Biochemist: The target is an acylphosphatase from Hyphomicrobiales: MTQNGNKQTELFRFSGDVNKPDFLHWICHRANRLGLNGWVREDVSAKSIEVLASGPEELLDAMELGCSLGPITVWVEDVERYPHKSDSPVPNGFNILNPVD

The starting binder is a nanobody, numbered sequentially along its chain: QVKLEESGGGLVQAGGSLRLSCAASGRSFSTYHMGWFRQTPGKERELVAAIHRGSSVTHYADSVKGRFTISRDNAKSTVYLQMNSLKPEDTAVYYCAAFRVLSNVDYWGPGTQVTVSS

The predicted pose of the binder on its target:
Amino acid sequence: MTQNGNKQTELFRFSGDVNKPDFLHWICHRANRLGLNGWVREDVSAKSIEVLASGPEELLDAMELGCSLGPITVWVEDVERYPHKSDSPVPNGFNILNPVD
Amino acid sequence: QVKLEESGGGLVQAGGSLRLSCAASGRSFSTYHMGWFRQTPGKERELVAAIHRGSSVTHYADSVKGRFTISRDNAKSTVYLQMNSLKPEDTAVYYCAAFRVLSNVDYWGPGTQVTVSS
Repeated sequence: MTQNGNKQTELFRFSGDVNKPDFLHWICHRANRLGLNGWVREDVSAKSIEVLASGPEELLDAMELGCSLGPITVWVEDVERYPHKSDSPVPNGFNILNPVD
Repeated sequence: QVKLEESGGGLVQAGGSLRLSCAASGRSFSTYHMGWFRQTPGKERELVAAIHRGSSVTHYADSVKGRFTISRDNAKSTVYLQMNSLKPEDTAVYYCAAFRVLSNVDYWGPGTQVTVSS
């Protein structure tokens, strides 16, 4: 029986030379391995990657650390992390969404 | 303005243990992820272990997983690396680092030598 603590939903923004398909897939794979729900998408005009992630705070901290380390193919210059409020439930699973401008 | 100073390096036989410490002075220690890197001559520094800025969440290189443990004490502005079951391949200069993102480490320590004899 898995003990669930308070689930949190947070928004991450990764800036830098990060707008690459390999990074999106890397994030998605990591989030699924952690068991986080949410999504990742490119924000083209802001030159950033946006992640909505929902799960226990410990797993969100693991996502932050992993993305701060990053895969060798991208150059992360900054990481921002905020609480996110939504009236809608976060979708089950973790997926890549279409880019926004 | 963070200064990092490593200690605890030295010579140890294979199978032995060492504990490295990294004392930070200056403000804002708790805003940085901390890490231990190592470097052998002629090679680039490699990440050994990292710890999240505000929690006990960690990351380890595969070569040290199960043998090394990173921890931090934000109240004492100190990060530790417990190294067990040491192998000759662990011989390197070990560096403490403070960073927000790995691509741009904000502060490095001067390094401490660890030598593991067979």

How does it sit?

Structural biologist: CDR1 and CDR2 meet the target's helical residues Asp61, Glu64 and Leu65. CDR3 runs from the target's Ser68 and Leu69 to its strand at Trp75 to Val79. All structures and binding outcomes here are computed, not measured.

Biochemist: Round one is T58I/F99W. In CDR2, Thr58 grazes the target's Leu65; in CDR3, Phe99 rests against its Leu69. What's the effect?

Structural biologist: Strongly negative, by prediction. Ile58 stays peripheral. Trp99 hydrogen-bonds to the target's Ser68, but the binder's His33 and Arg100 lose their bonds there, perhaps displaced by the larger ring.

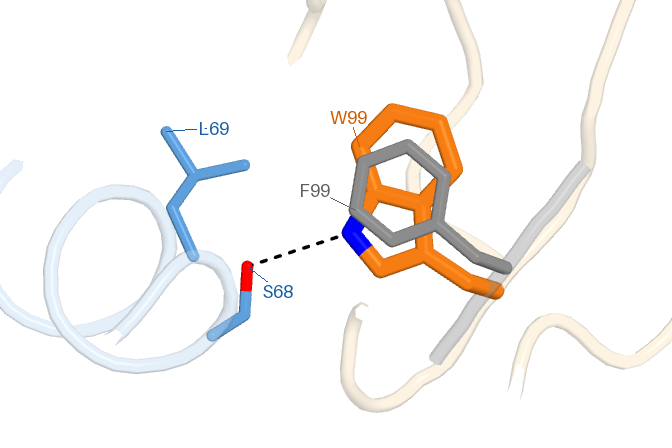
F99W by the target's Ser68 and Leu69, with the old side chain gray, the new orange and target residues blue. Here and below, any dashes link polar atoms that lie close in one sampled model; the description keeps to bonds found in a majority of the models.

Biochemist: H33N/H52F replaces histidines that hydrogen-bond to the target's Ser68 and Glu64, respectively. Should I worry?

Structural biologist: No, predicted binding holds about level, and the incumbent stays. Asn33 only brushes the target's Leu65, while Phe52 covers Asp61, Glu64 and Leu65. That packing may offset the lost bonds.

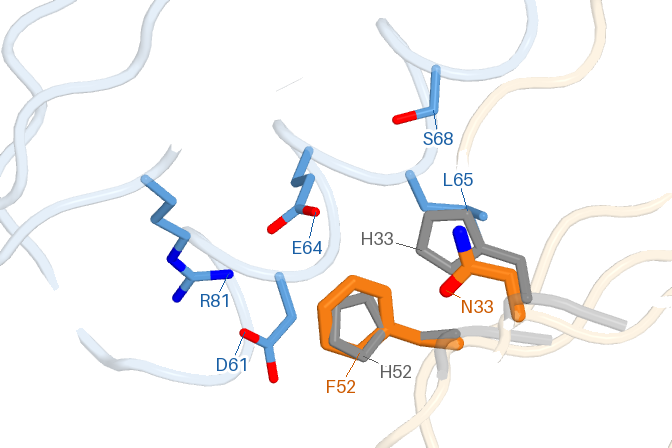
H33N/H52F near the target's Asp61, Glu64, Leu65 and Ser68.

Biochemist: R53P/F99I changes CDR2's salt bridge to the target's Glu64 and the ring on its Leu69. Keep, cut or indifferent?

Structural biologist: Cut; predicted binding falls sharply. No reliable docking emerges. Proline removes the charge and constrains the loop, though either substitution could be responsible.

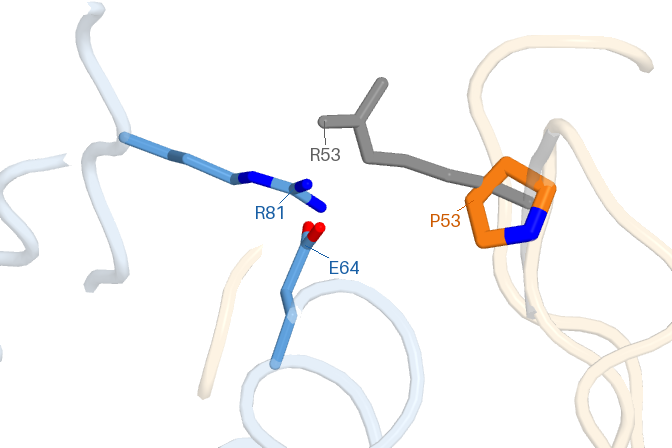
R53P overlaid on the earlier pose, by the target's Glu64 and Arg81.

Biochemist: Ser55 hydrogen-bonds to the target's Asp61, and Ser103 to its Val76 backbone. Does S55N/S103Y leave binding unchanged?

Structural biologist: No, it is predicted to drop. Asn55 finds no stable partner, and Tyr103 lies against the target's Trp75 and Glu77. The ring apparently cannot make up for the lost bonds.

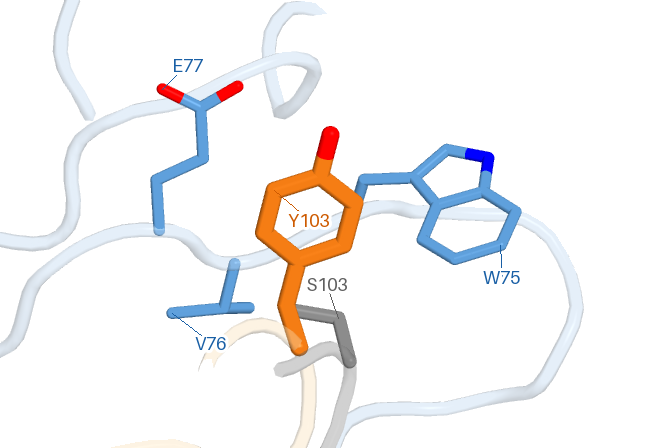
S103Y beside the target's Trp75, Val76 and Glu77.

Biochemist: His59 and Phe99 both touch the target's Leu69. Is binding lower or higher after H59Y/F99Y?

Structural biologist: Much lower, in the prediction. The placement becomes uncertain; added hydroxyls may suit that hydrophobic spot poorly.

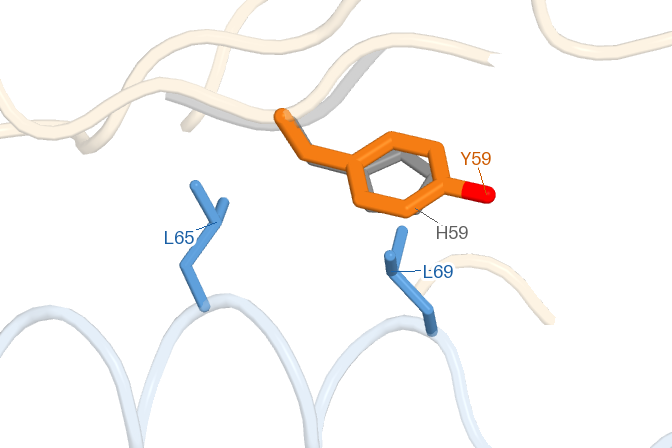
H59Y near the target's Leu65 and Leu69.

Biochemist: His52 bonds to the target's Glu64, and Arg100 pairs with its Asp78. Claim: H52W/R100A beats the incumbent. Agree?

Structural biologist: Disagree; it is modelled as far weaker, with no trustworthy arrangement. Added bulk or the missing salt bridge could explain that.

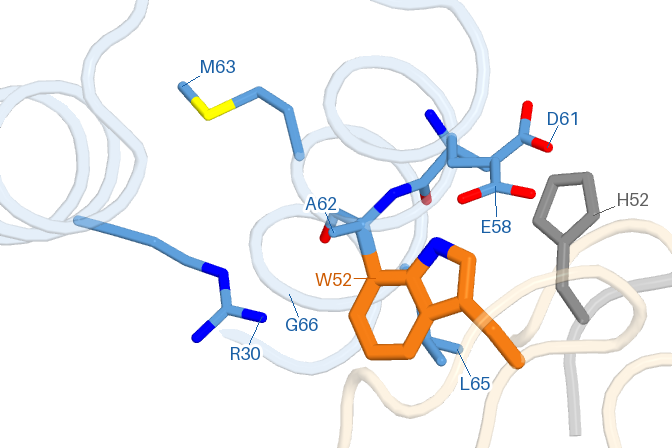
H52W near the target's Asp61, Ala62 and Leu65.

Biochemist: Val57 touches the target's Asp61 and Ala62; Leu102 touches its Leu69 and pairs backbones with Ser68. What does V57A/L102I do?

Structural biologist: It improves predicted binding and becomes the incumbent. Ile102 preserves the leucine's contacts, Ala57 still meets the target's Ala62, and the binder's Ser56 takes over the Asp61 bond from Ser55. A smaller residue may let CDR2 settle differently.

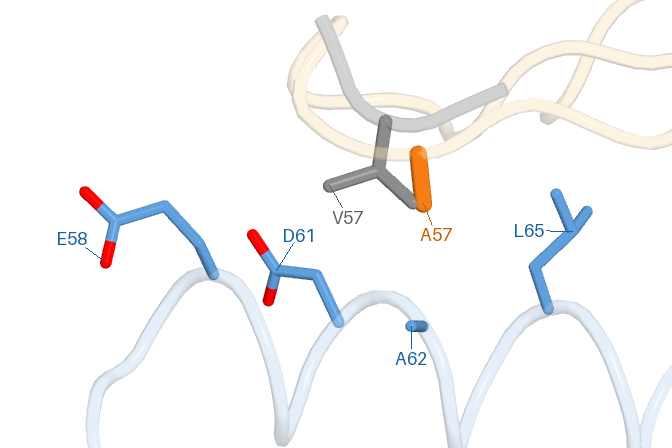
V57A by the target's Glu58, Asp61, Ala62 and Leu65.

Biochemist: H52R/S56R replaces hydrogen-bond partners of the target's Glu64 and Asp61. Any cause for concern?

Structural biologist: Yes, a large loss is predicted, and no convincing complex forms. Arginines complement acids in principle, but these may be too long to fit.

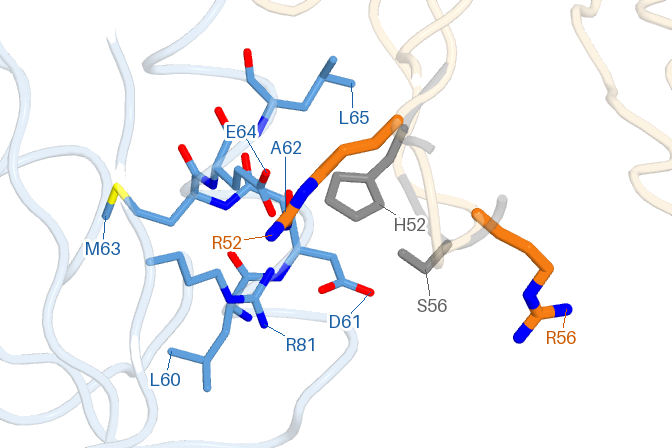
H52R/S56R overlaid on the earlier pose, near the target's Asp61 and Glu64.

Biochemist: Ser55 now lacks a lasting contact, while Ser103 touches the target's Trp75 and bonds to Val76. Your call on S55G/S103T?

Structural biologist: Keep; predicted binding improves, so both carry forward. Thr103 makes the same contacts and Gly55 holds none, leaving the gain unexplained.

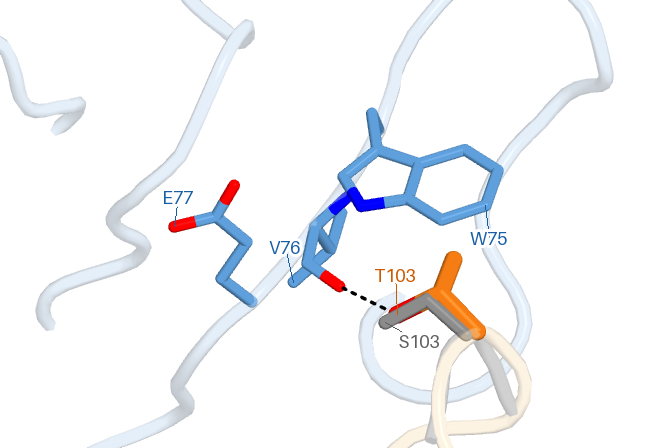
S103T beside the target's Trp75, Val76 and Glu77.

Biochemist: R53E/T103S changes the partners of the target's Glu64 and Val76. Does binding stay put?

Structural biologist: No, the computed decline is steep. Ser103 keeps the threonine's contacts, but Glu53 puts a negative charge beside the target's Glu64. Repulsion replacing a salt bridge is the likelier cause.

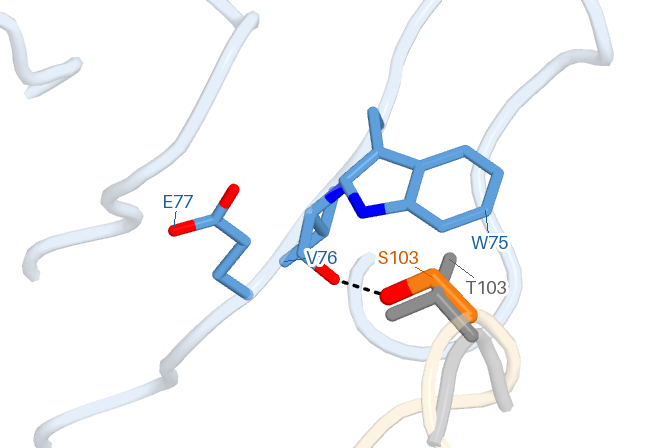
T103S beside the target's Trp75, Val76 and Glu77.

Biochemist: His33 and the Arg100 backbone both bond to the target's Ser68. Lower or higher with H33D/R100K?

Structural biologist: Neither; the prediction is essentially level, so the incumbent stands. Asp33 skims the target's Leu65, Lys100 has no consistent partner, and other contacts fade too. The structure doesn't explain this tolerance.

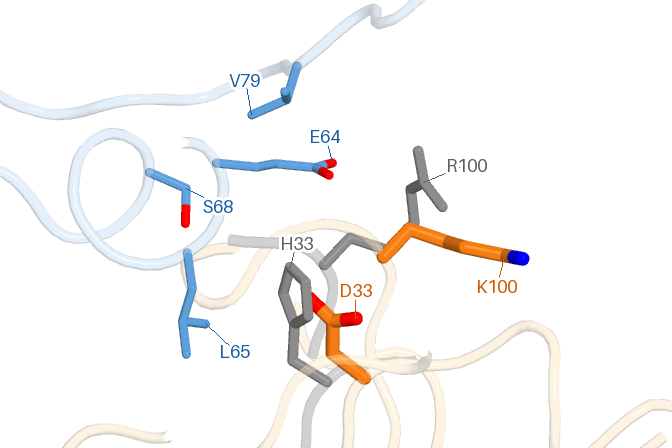
H33D/R100K near the target's Glu64, Leu65, Ser68 and Val79.

Biochemist: Ser56 bonds to the target's Asp61, and Phe99 leans on its Leu69. Suppose I claim S56D/F99Y binds better?

Structural biologist: I disagree; predicted binding is far worse. Asp56 probably repels the target's Asp61. Tyr99 still reaches Leu69, but the binder's His33 and Arg100 lose their Ser68 bonds, as they did with Trp99.

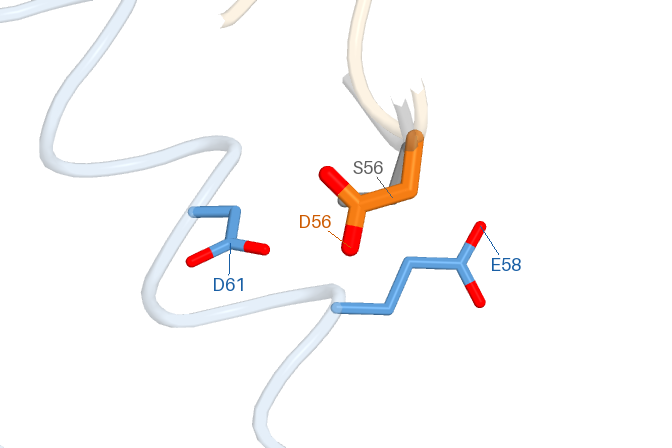
S56D by the target's Glu58 and Asp61.

Biochemist: Val101 lies against the target's Glu77 and Asp78, and Thr103 against its Trp75. What's the effect of V101A/T103G?

Structural biologist: Positive, by prediction, making a new incumbent. Ala101 also reaches the target's Val76, Gly103 bonds through its backbone to Trp75 and Val76, and the binder's Asn104 meets Glu77. Smaller residues may let CDR3 approach the strand more closely.

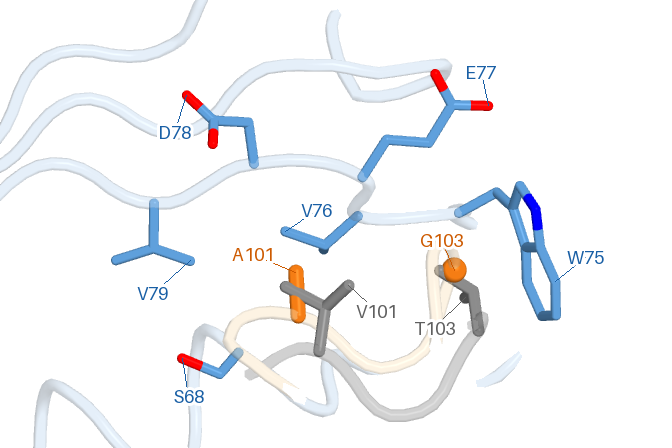
V101A/T103G along the target's Trp75 to Val79, with Ser68.

Biochemist: Ile102 sits against the target's Leu69, and Asn104 against its Glu77. Should I2 concern me, or rather the pair, I102T/N104T?

Structural biologist: The pair is predicted to weaken binding greatly. Thr102 adds a bond to the target's Leu69 backbone, while Thr104 only grazes the strand. Reduced hydrophobic cover or looser strand contact may outweigh that bond.

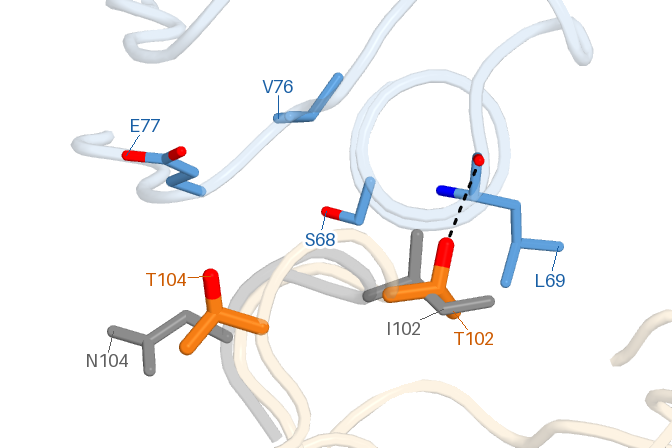
I102T/N104T near the target's Ser68, Leu69, Val76 and Glu77.

Biochemist: R53K/F99H alters the bridge to the target's Glu64 and the ring on its Leu69. Keep or cut?

Structural biologist: Cut; modelled binding is much poorer. Both new residues hardly reach those partners, and the bonds from the binder's His33 and Arg100 to Ser68 disappear. Positive charge alone seems insufficient to preserve the bridge.

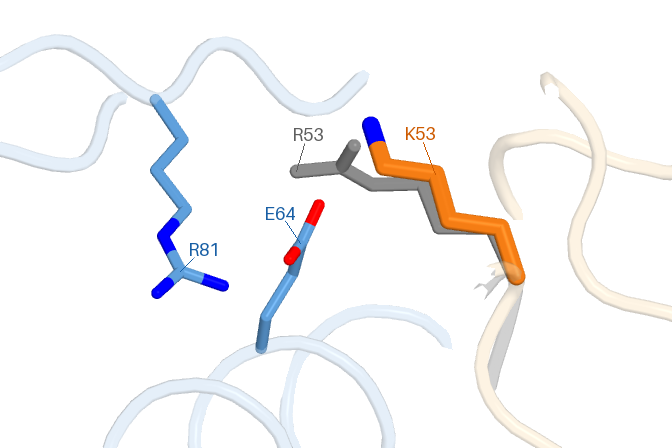
R53K by the target's Glu64 and Arg81.

Biochemist: Thr58 brushes the target's Leu65, and Ala101 touches its Val76, Glu77 and Asp78. Is binding unchanged by T58K/A101Y?

Structural biologist: No, it is predicted to rise, and this becomes the incumbent. Tyr101 nestles among the target's Phe23, Ser68, Gly70, Pro71, Val74 and Val76, hydrogen-bonding to the Gly70 and Pro71 backbone. The binder's Arg100 regains its Asp78 bridge. Lys58 remains marginal, so tyrosine is the likelier contributor, though it isn't tested alone.

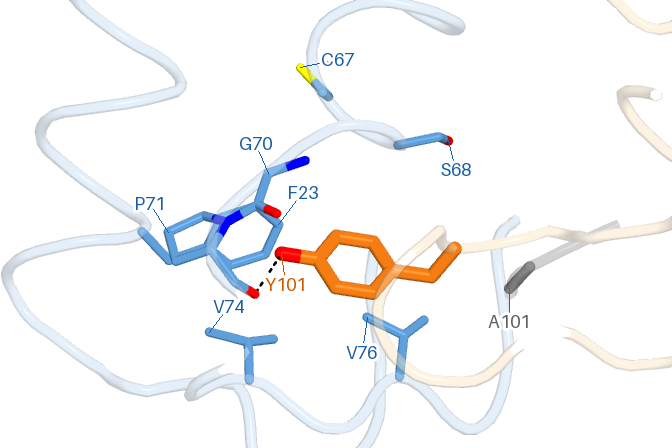
A101Y among the target's Phe23, Ser68, Gly70, Pro71, Val74 and Val76.

Biochemist: His52 bonds to the target's Glu64, and Asn104 now to its Val76 backbone. Lower or higher after H52Y/N104D?

Structural biologist: Far lower, as computed. Tyr52 bonds to the target's Asp61, Glu64 and Arg81, but Asp104 loses the Val76 bond and the binder's Arg100 loses its bridge. Aspartate lacks asparagine's hydrogen-bond donor and may be unwelcome near an acidic strand.

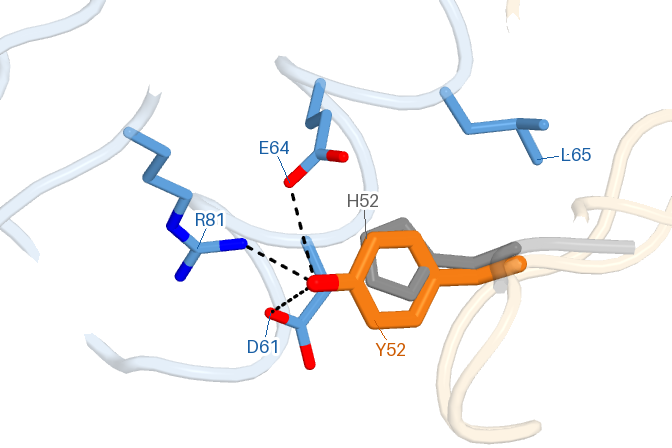
H52Y by the target's Asp61, Glu64, Leu65 and Arg81.

Biochemist: In CDR2, Ile51 scarcely meets the target's Leu65; Ile102 pairs backbones with its Ser68. Claim: I51V/I102P is the better binder. Agree?

Structural biologist: Disagree; the prediction is much worse. Val51 stays peripheral. Pro102 touches the target's Cys67, Ser68 and Val76 but loses the backbone bond and Leu69 contact, plausibly because proline has no amide hydrogen to donate.

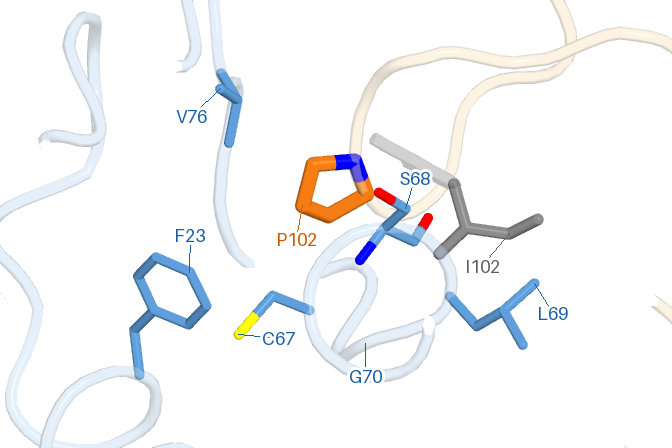
I102P near the target's Cys67, Ser68, Leu69 and Val76.

Biochemist: Which design comes out best?

Structural biologist: The one carrying S55G/V57A/T58K/V101Y/L102I/S103G, with a confidently modelled interface and far better predicted binding than the start: QVKLEESGGGLVQAGGSLRLSCAASGRSFSTYHMGWFRQTPGKERELVAAIHRGGSAKHYADSVKGRFTISRDNAKSTVYLQMNSLKPEDTAVYYCAAFRYIGNVDYWGPGTQVTVSS

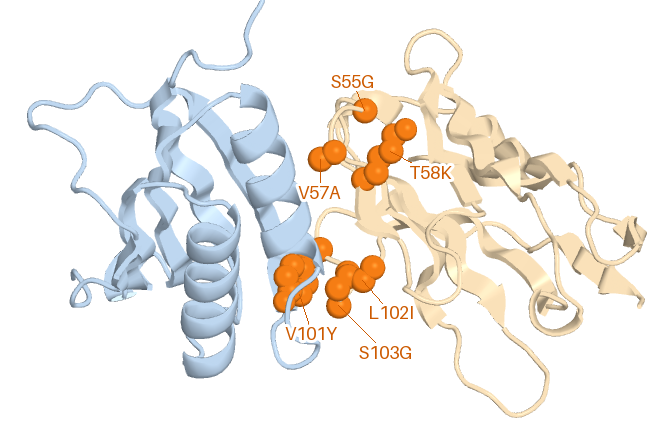
The final complex, target pale blue and binder pale orange, with side chains that differ from the start as orange spheres.

Biochemist: So what does this target want?

Structural biologist: Substitutions came in pairs, so individual preferences are inferences. In CDR3, the predictions favor Tyr101 in the largely hydrophobic pocket by the target's Phe23 and Pro71. They favor Phe99 and an aliphatic residue at 102 against the target's Leu69, with the backbone bond to Ser68 intact. A small residue at binder position 103 and Asn104 suit the strand.

In CDR2, they favor Arg53 opposite the target's Glu64, Ser56 bonding to its Asp61, small residues at 55 and 57, and histidine or perhaps phenylalanine at 52. Binder positions 33 and 100 seem more forgiving. The things to avoid are acids facing the target's acids, larger residues at 52, proline at 53 or 102, and replacing Phe99, which accompanies a large predicted loss every time.